Nanobody substitutions against a SnoaL-like domain

The target is a SnoaL-like domain-containing protein from Actinomycetes: MTVEDLTLLRYYAAVDANDYTAALALVSPDIEFSIVLPDRTIRGSDRDGISDYLNGRGEANRRHTPLRTGRDGDLEFVYGAVIENDTVTTGHFLAAARIDTDGRLAGYQVVFEPQPVLLPKETDGE

The starting nanobody, numbered sequentially along its chain: EVQLVESGGGVVQPGGSLRLSCVASRINFRGYTMAWYRQTPGNQRDWLATILADGSTHYADSVKGRFTVSRDNAKNTVYLQMNSLRPEDTALYYCRDSVYDYWGQGTLVTVSS

Structure prediction before any mutation:
Amino acid sequence: MTVEDLTLLRYYAAVDANDYTAALALVSPDIEFSIVLPDRTIRGSDRDGISDYLNGRGEANRRHTPLRTGRDGDLEFVYGAVIENDTVTTGHFLAAARIDTDGRLAGYQVVFEPQPVLLPKETDGE
Amino acid sequence: EVQLVESGGGVVQPGGSLRLSCVASRINFRGYTMAWYRQTPGNQRDWLATILADGSTHYADSVKGRFTVSRDNAKNTVYLQMNSLRPEDTALYYCRDSVYDYWGQGTLVTVSS
Repeated sequence: MTVEDLTLLRYYAAVDANDYTAALALVSPDIEFSIVLPDRTIRGSDRDGISDYLNGRGEANRRHTPLRTGRDGDLEFVYGAVIENDTVTTGHFLAAARIDTDGRLAGYQVVFEPQPVLLPKETDGE
Repeated sequence: EVQLVESGGGVVQPGGSLRLSCVASRINFRGYTMAWYRQTPGNQRDWLATILADGSTHYADSVKGRFTVSRDNAKNTVYLQMNSLRPEDTALYYCRDSVYDYWGQGTLVTVSS
């Protein structure tokens, strides 16, 4: 289930399409961010930091598939699966973002974990 | 930073076997999803196999039943066991981590009579 009006979802759609120009257009120049990976945390305080992160990873066949979403005021939430090569769920992410008055990500936190899987197993045969 | 080094490539006859290794540095390998790809000149890299942090494995249809991916977390090593090799398996083989998207330099496998 996707809530198409979340800025976070539009950001991930652009990232997944490897359209980093479109992705960065959704990011505030002064964004504060934290990207938590299994054994490293990447932090930054401007859009160049996001640009460096995206370009440093390069292009991939990867999608951020939302599973649960929410919004409370200017704060958006997404819990989702990371899918590679169309078929492989490599783990799950939990993201939160504050959206500024220009409609851009001004604060961003994401955690990616291979385990645990939070939602009951009822998928298409992983 | 993570560095990935593939080894074990070589020349083998059709029907033969090879075992490739990929050694990763500077990480707790337990938390990583690792994958194997291969590439022929002028073509994109083709995904072959993935092993997740929990040890579960996934394979492309073209290699299912012939290739087996495994890992030894104590050695920060992932393996690709390739059996029943065919001439079309001739390629440069790469490992990749799916957390940070690092690639190795590749190891060449040539299958020829």

All structures and outcomes here are computed rather than measured, and real binding may differ.

1. Q: The binder's Tyr102, in CDR3, only grazes the target's Arg40. Is the binder improved by p.Tyr102Lys? A: It appears not; predicted binding hardly changes. Lysine finds no lasting partner, and the binder's Tyr100 loses its hydrogen bond to the Arg40 backbone. Position 102 seems too peripheral to matter much. The starting design remains the reference, the best design so far.

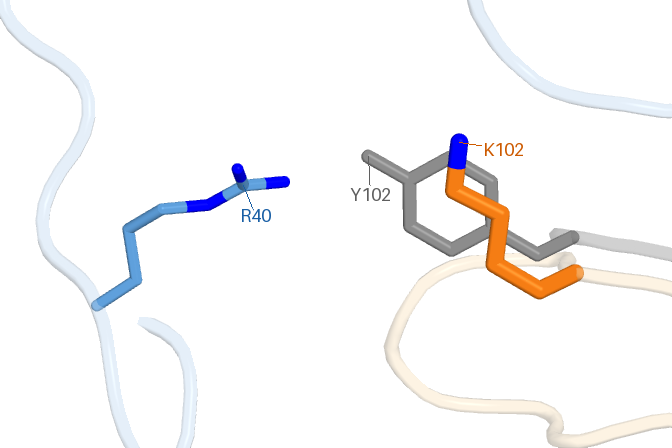
Close-up of p.Tyr102Lys near target Arg40, with the old side chain in gray, the new one in orange and target residues in blue. In every panel, a dashed line is a polar contact in that particular model; the discussion ignores those that don't recur across predictions.

2. Q: In CDR1, Tyr32 lies against the target's Asp39 and hydrogen-bonds to it, while Thr33 touches target Thr90. True or false: p.Tyr32His/p.Thr33Ile makes the binder weaker. A: False, it is predicted to become stronger. His32 keeps the hydrogen bond, Ile33 reaches target Phe112 and Pro114 as well as Thr90, and the backbone of binder Ser98 gains a hydrogen bond to target Arg62. Isoleucine plausibly suits this nonpolar patch, though the substitutions share the credit. Both enter the reference.

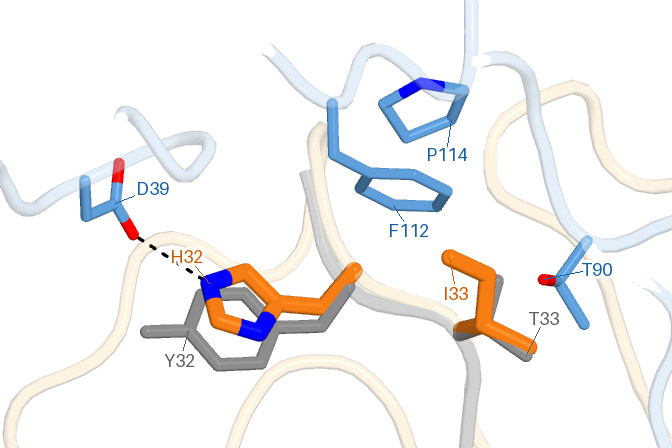
The p.Tyr32His/p.Thr33Ile pair with target Asp39, Thr90, Phe112 and Pro114.

3. Q: Leu52, in CDR2, rests on the target's Thr90. Does p.Leu52Pro strengthen binding? A: No, modelled binding gets weaker. Proline only brushes target Val88 and Thr89. Its ring restricts the backbone and removes an amide hydrogen, which may disturb CDR2 more than the lost contact does. Leucine stays.

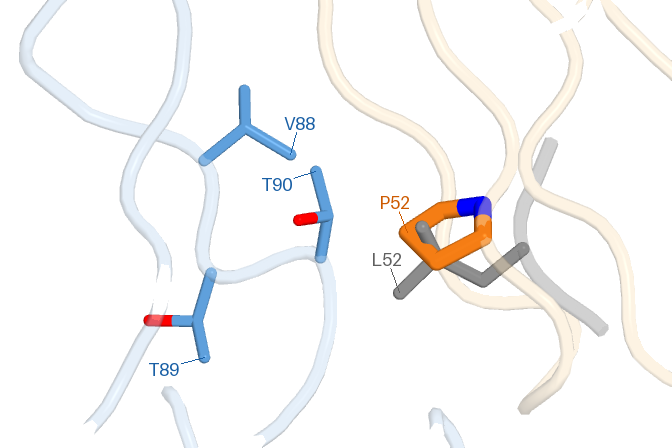
Position 52 in p.Leu52Pro, beside target Val88, Thr89 and Thr90.

4. Q: Asp54, also in CDR2, hydrogen-bonds to the target's Gln115. Is the p.Asp54Asn variant likely to gain or lose affinity? A: Likely neither; predicted affinity holds. Asparagine is similar in size but uncharged, and makes only faint contact with Gln115, so the hydrogen bond probably contributes little. The reference is unchanged.

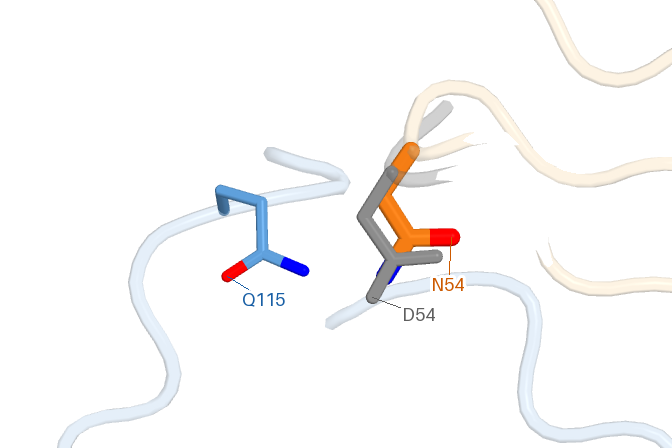
The p.Asp54Asn substitution next to target Gln115.

5. Q: Back at Leu52 and its contact with target Thr90, is the binder improved by p.Leu52Val? A: It appears not; computed binding stays level. The shorter valine just skims target Val88, Thr89 and Thr90. Since it gives up close contact at no evident cost, proline's trouble in round 3 more likely lies in the backbone. Leu52 is retained.

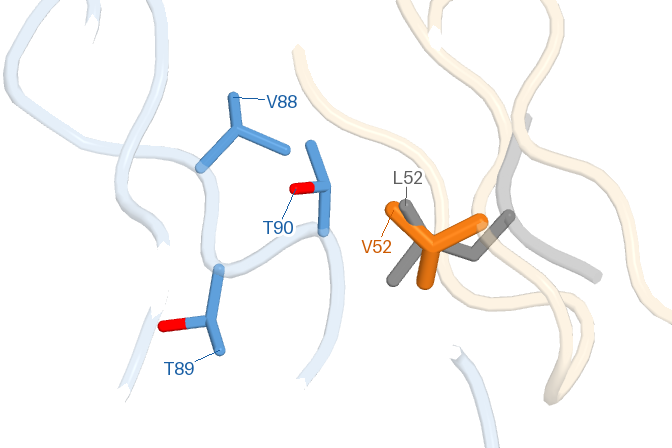
A view of p.Leu52Val with target Val88, Thr89 and Thr90.

6. Q: In CDR3, Ser98 hydrogen-bonds to the target's Glu84 and, through its backbone, to Arg57 and Arg62. Val99 touches target Pro38, and its backbone also bonds to Arg57. True or false: p.Ser98Phe/p.Val99Leu weakens the binder. A: True, it is predicted to be far weaker, with no reliable bound arrangement. Phenylalanine puts a bulky ring where a small hydroxyl meets charged residues, a plausible cause, although leucine may add to the crowding. Neither is kept.

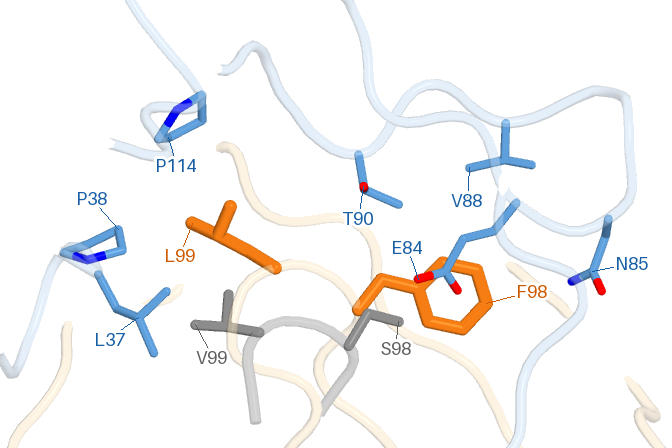
The p.Ser98Phe/p.Val99Leu pair among target residues including Leu37, Pro38, Glu84 and Thr90.

7. Q: Arg96, in CDR3, forms a salt bridge with the target's Glu84 but sits near the like charge of target Arg62. Does p.Arg96Lys strengthen binding? A: Yes, in the prediction it does. Lysine keeps the salt bridge, still neighbours Arg62, and now touches target Ala60. The binder's Asp101 settles against target Gly58 with a backbone-to-backbone hydrogen bond, and binder Trp103 bonds to the backbone of target Glu59. The slimmer cation may let this target loop come closer. Lys96 joins the reference.

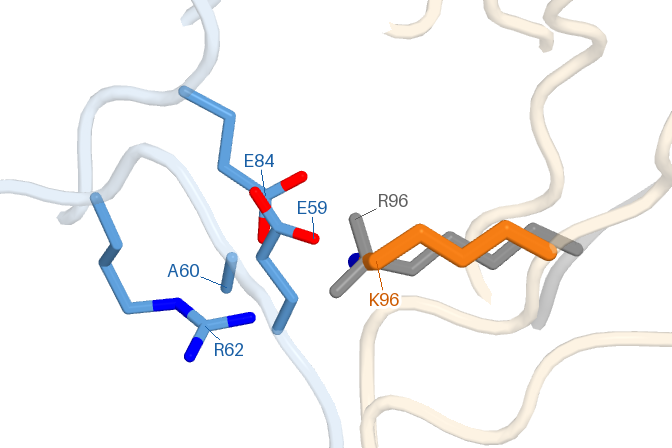
Close-up of p.Arg96Lys with target Glu59, Ala60, Arg62 and Glu84.

8. Q: His58, in CDR2, lies against the target's Val88, while Ser98 bonds to target Glu84 and Arg62. Is p.His58Arg/p.Ser98Ala likely to gain or lose affinity? A: Likely to lose a great deal; the model cannot place this binder with confidence. Alanine is small but lacks the hydroxyl that serves Glu84, and arginine brings a charge to a nonpolar contact. Either could be responsible, and both are dropped.

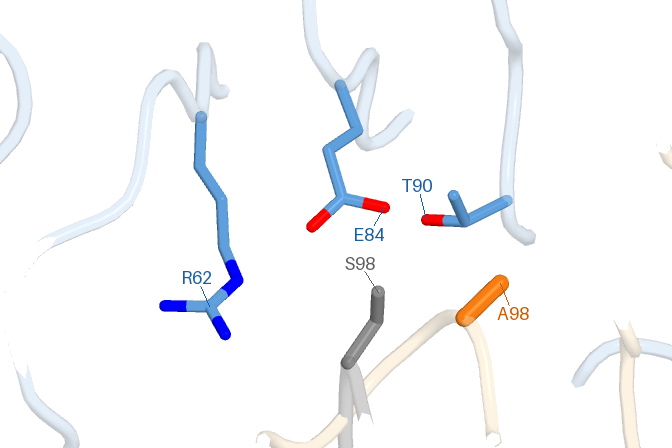
The p.Ser98Ala substitution with target Arg62, Glu84 and Thr90.

9. Q: Lys96 touches the target's Ala60 and pairs with Glu84, close to Arg62. Is the binder improved by p.Lys96Phe? A: It appears not; predicted binding worsens sharply, and no dependable complex emerges. A rigid, uncharged ring probably fits poorly among charged residues that accommodate the flexible cations lysine and arginine. Lysine stays.

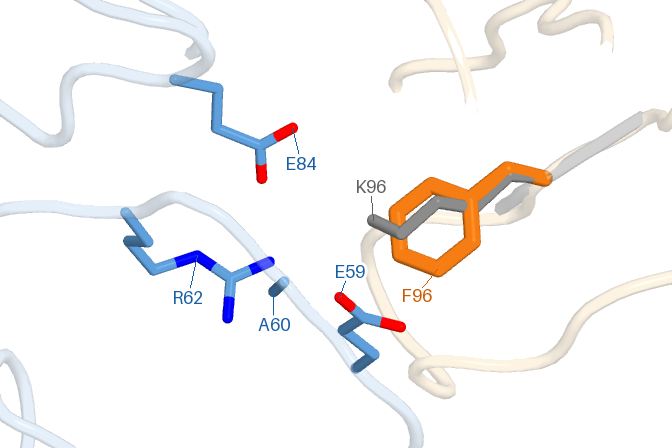
The p.Lys96Phe variant laid onto the earlier design's pose, with target Glu59, Ala60, Arg62 and Glu84.

10. Q: Asp101, in CDR3, forms salt bridges with the target's Arg57 and Arg62, lies against Arg57 and Gly58, and bonds backbone to backbone with Gly58, all near the like-charged Glu84. True or false: p.Asp101Glu weakens the binder. A: True, modelled binding is much weaker. Glutamate keeps the Arg62 bridge and still touches Arg57, but loses the Arg57 bridge and the Gly58 contacts. Hydrogen bonds from binder Ser98, Val99 and Trp103 to target Arg62, Arg57 and Glu59 also go. One extra methylene seems enough to upset this network, so Asp101 remains.

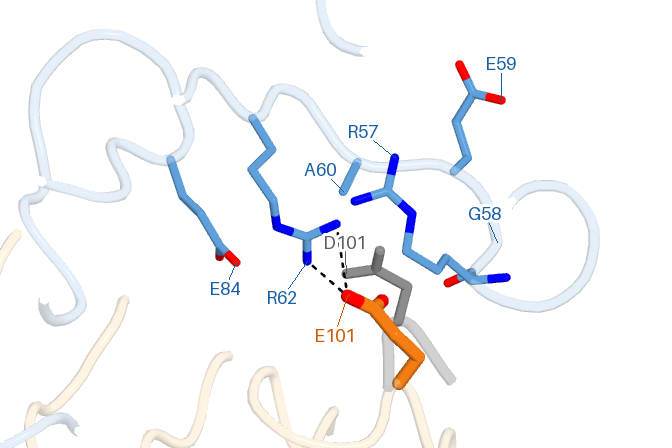
The p.Asp101Glu substitution beside target Arg57 through Ala60, Arg62 and Glu84.

11. Q: Ile27, in CDR1, only grazes the target's Asp39, and Ser98 holds its bonds to target Glu84 and Arg62. Does p.Ile27Glu/p.Ser98Asp strengthen binding? A: No, it is expected to get far weaker, and the bound position becomes uncertain. Each substitution puts an acid near a target acid, Glu27 by Asp39 and Asp98 by Glu84. Repulsion is a reasonable guess, though the effects cannot be separated. The reference stands.

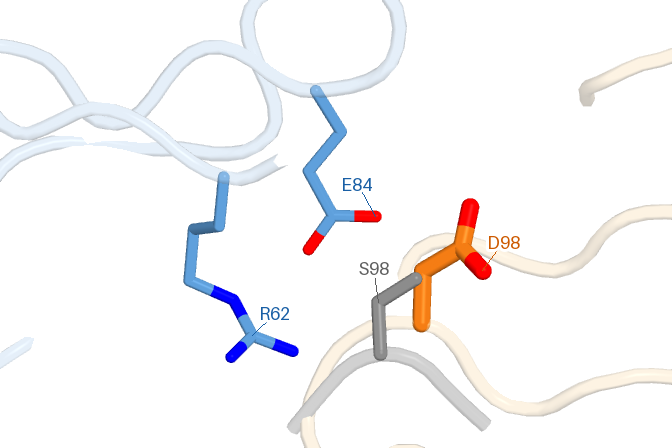
A view of p.Ser98Asp with target Arg62 and Glu84.

12. Q: Gly31, in CDR1, makes only glancing contact with the target's Pro38 and Pro114. Is p.Gly31Leu likely to gain or lose affinity? A: Likely to gain, according to the prediction. Leucine sits against Pro38, presumably covering nonpolar surface that glycine, having no side chain, leaves open. Leu31 is carried into the reference.

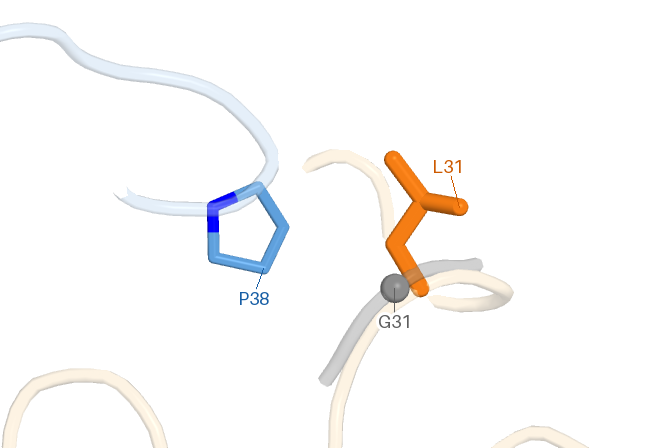
The p.Gly31Leu substitution next to target Pro38.

13. Q: Leu31 now covers the target's Pro38, and Ser98 still bonds to target Glu84 and Arg62. Is the binder improved by p.Leu31Gly/p.Ser98Thr? A: It appears not; computed binding worsens. Glycine gives up the close Pro38 contact, and threonine keeps the backbone bond to Arg62 but misses Glu84 despite its hydroxyl. The binder also loses salt bridges from Arg45 to target Glu59 and Lys96 to Glu84, and His32 fits less closely against target Asp39. Undoing round 12 could account for the decline, so threonine's share is unclear. Neither is kept.

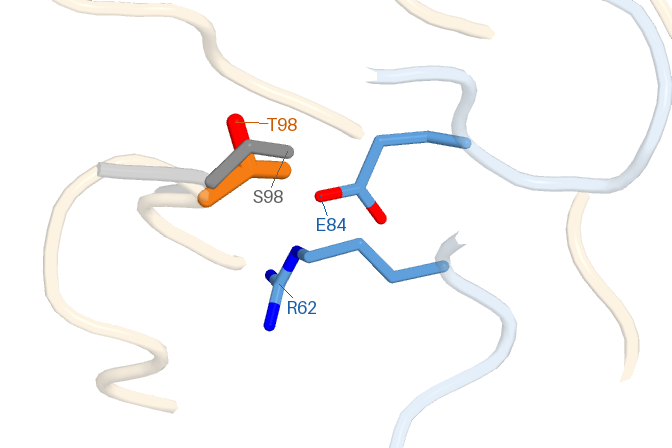
Close-up of p.Ser98Thr with target Arg62 and Glu84.

14. Q: His58 touches the target's Val88, while Tyr100, in CDR3, lies across target Leu37, Asp39 and Arg40 and hydrogen-bonds to Asp39. True or false: p.His58Met/p.Tyr100Ala weakens the binder. A: True, by a wide margin in the prediction. Methionine keeps the Val88 contact, but Ala100 offers only a backbone hydrogen bond to Arg40. Binder Val99 picks up target Phe112 as Ile33 loses it, and the binder's Asn28 and Ser98 lose some hold on target Asp39 and Arg62. The missing aromatic ring is the likelier cause, though it is not isolated. The pair is discarded.

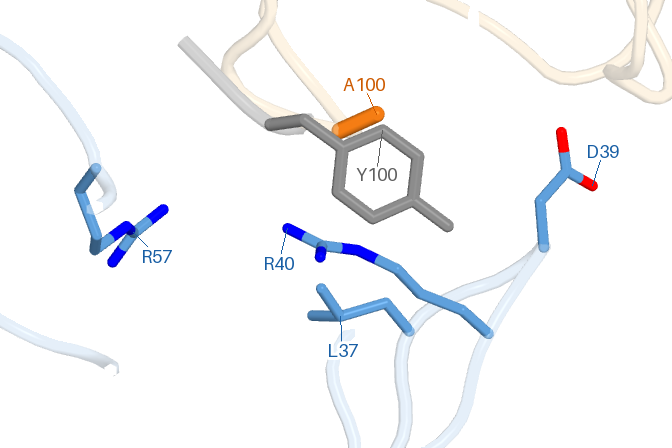
The p.Tyr100Ala substitution with target Leu37, Asp39, Arg40 and Arg57.

15. Q: In the current reference, Asp54 only brushes the target's Gln115. Does p.Asp54Asn strengthen binding in this setting? A: No, predicted binding stays about the same. Asparagine now rests against Gln115, but as in round 4, the details of this contact seem to count for little. Asp54 stays.

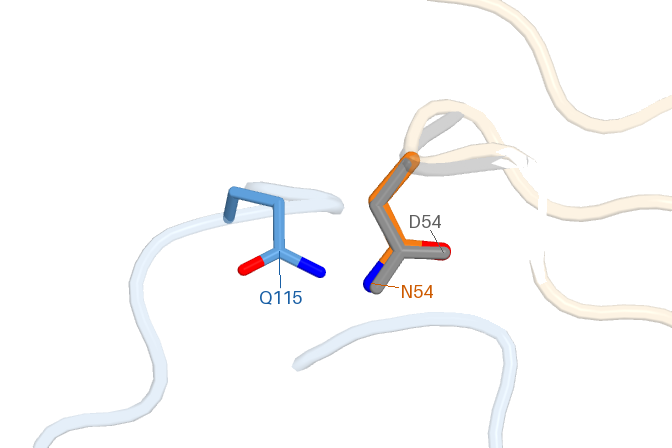
Position 54 in p.Asp54Asn, beside target Gln115.

16. Q: Asn28, in CDR1, touches the target's Asp39 and hydrogen-bonds to it through the binder's backbone. Is p.Asn28Leu likely to gain or lose affinity? A: Likely neither; modelled affinity holds. Leucine preserves both interactions, probably because it is similar in size and the hydrogen bond needs no particular side chain. The reference keeps Asn28.

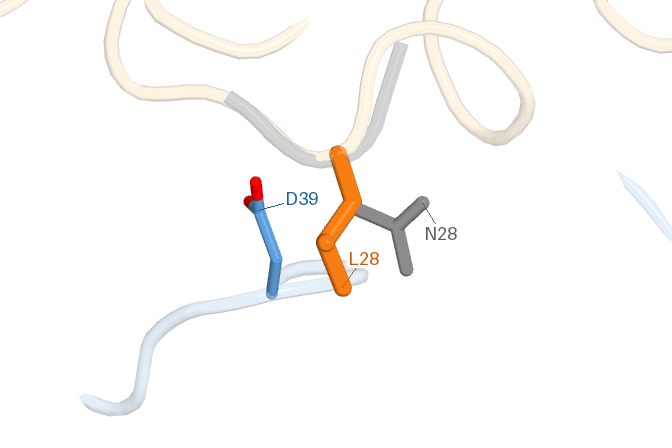
A view of p.Asn28Leu with target Asp39.

17. Q: His58 meets the target's Val88, and Tyr100 spans target Leu37, Asp39 and Arg40. Is the binder improved by p.His58Tyr/p.Tyr100Asn? A: It appears not; predicted binding worsens. Tyr58 still touches Val88, while Asn100 hydrogen-bonds to Arg40 without tyrosine's broad contact. The backbone of binder Ser98 gains a bond to target Arg57, but binder Arg45 and Lys96 lose their salt bridges and Asn28 loosens from Asp39. As in round 14, the ring at 100 is the likelier loss, with position 58 again confounding the result. Both are set aside.

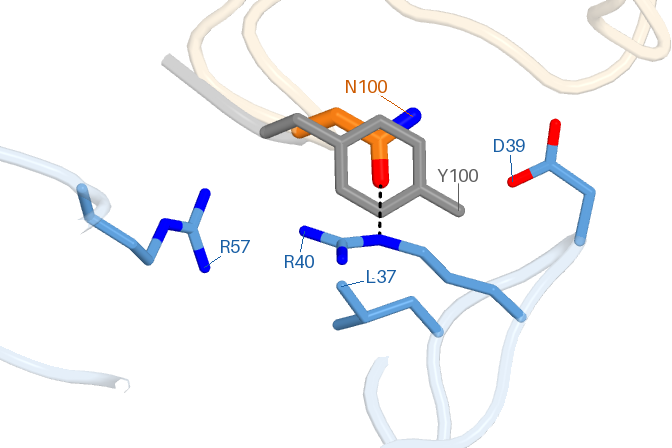
Close-up of p.Tyr100Asn with target Leu37, Asp39, Arg40 and Arg57.

18. Q: Asp101 bridges the target's Arg57 and Arg62 and sits against Gly58. True or false: p.Asp101Val weakens the binder. A: True, computed binding falls steeply. Valine keeps the Gly58 contact and backbone bond but cannot pair with either arginine. The links from binder Arg45 to target Glu59 and Ser98 to Arg62 also vanish, and binder Lys96 no longer neighbours Arg62. Together with round 10, this suggests the site needs both aspartate's charge and its short reach. Asp101 remains.

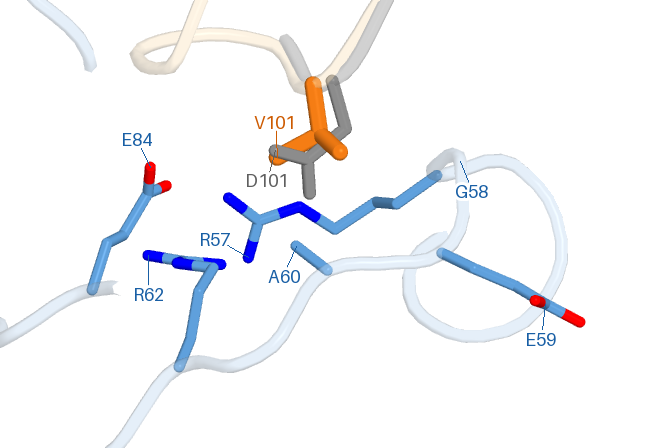
The p.Asp101Val substitution beside target Arg57 through Ala60, Arg62 and Glu84.

19. Q: His32 lies against the target's Asp39 and hydrogen-bonds to it. Does p.His32Met strengthen binding? A: No, predicted binding barely shifts. Methionine makes no persistent contact, and binder Lys96 touches target Ala60 but loses its salt bridge to Glu84. The contacts do not explain why these losses cost so little. His32 is retained.

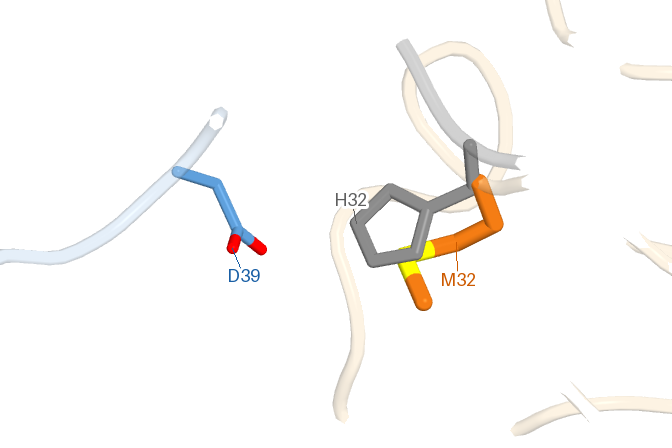
The p.His32Met substitution near target Asp39.

The best design is the reference from round 12, carrying p.Gly31Leu/p.Tyr32His/p.Thr33Ile/p.Arg96Lys. It is predicted to bind far better than the starting nanobody, with a confidently modelled interface.

Its sequence: EVQLVESGGGVVQPGGSLRLSCVASRINFRLHIMAWYRQTPGNQRDWLATILADGSTHYADSVKGRFTVSRDNAKNTVYLQMNSLRPEDTALYYCKDSVYDYWGQGTLVTVSS

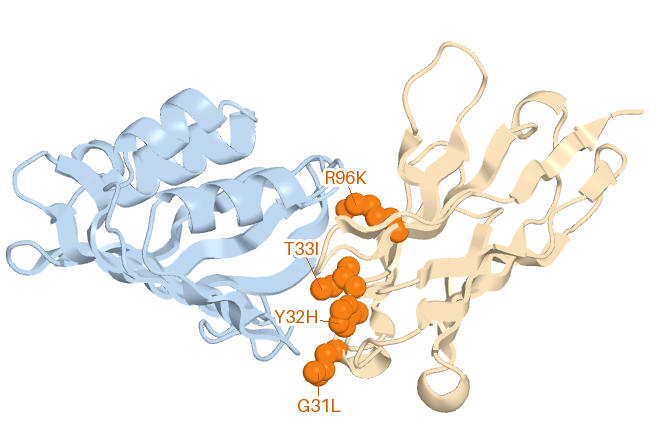
The final complex, with the target in pale blue, the binder in pale orange and the side chains that differ from the start as orange spheres.

What does this target want from a binder? The predictions favor a precisely fitted CDR3 against the target's charged Arg57, Arg62 and Glu84. That means a short acid, aspartate, at binder position 101 and a slim cation, lysine, at 96. They also point to a small hydroxyl at 98 and tyrosine at 100, spanning target Leu37, Asp39 and Arg40, although these positions are only changed in combination with others.

In CDR1, the predictions favor nonpolar side chains: leucine at 31 over target Pro38 and, with less certainty, isoleucine at 33 against target Thr90, Phe112 and Pro114. The binder's framework adds support that goes untested, with Tyr37 and Trp47 at target Asn85, Trp47 also at Val88, and Arg45 and Trp103 at Glu59. Binder positions 28, 32, 54 and 102 tolerate the alternatives tried, as does 52 with valine.

The predictions argue against lengthening or neutralizing the binder's Asp101, an aromatic ring at 96 and proline at 52, and they suggest caution about replacing Ser98 or shrinking Tyr100.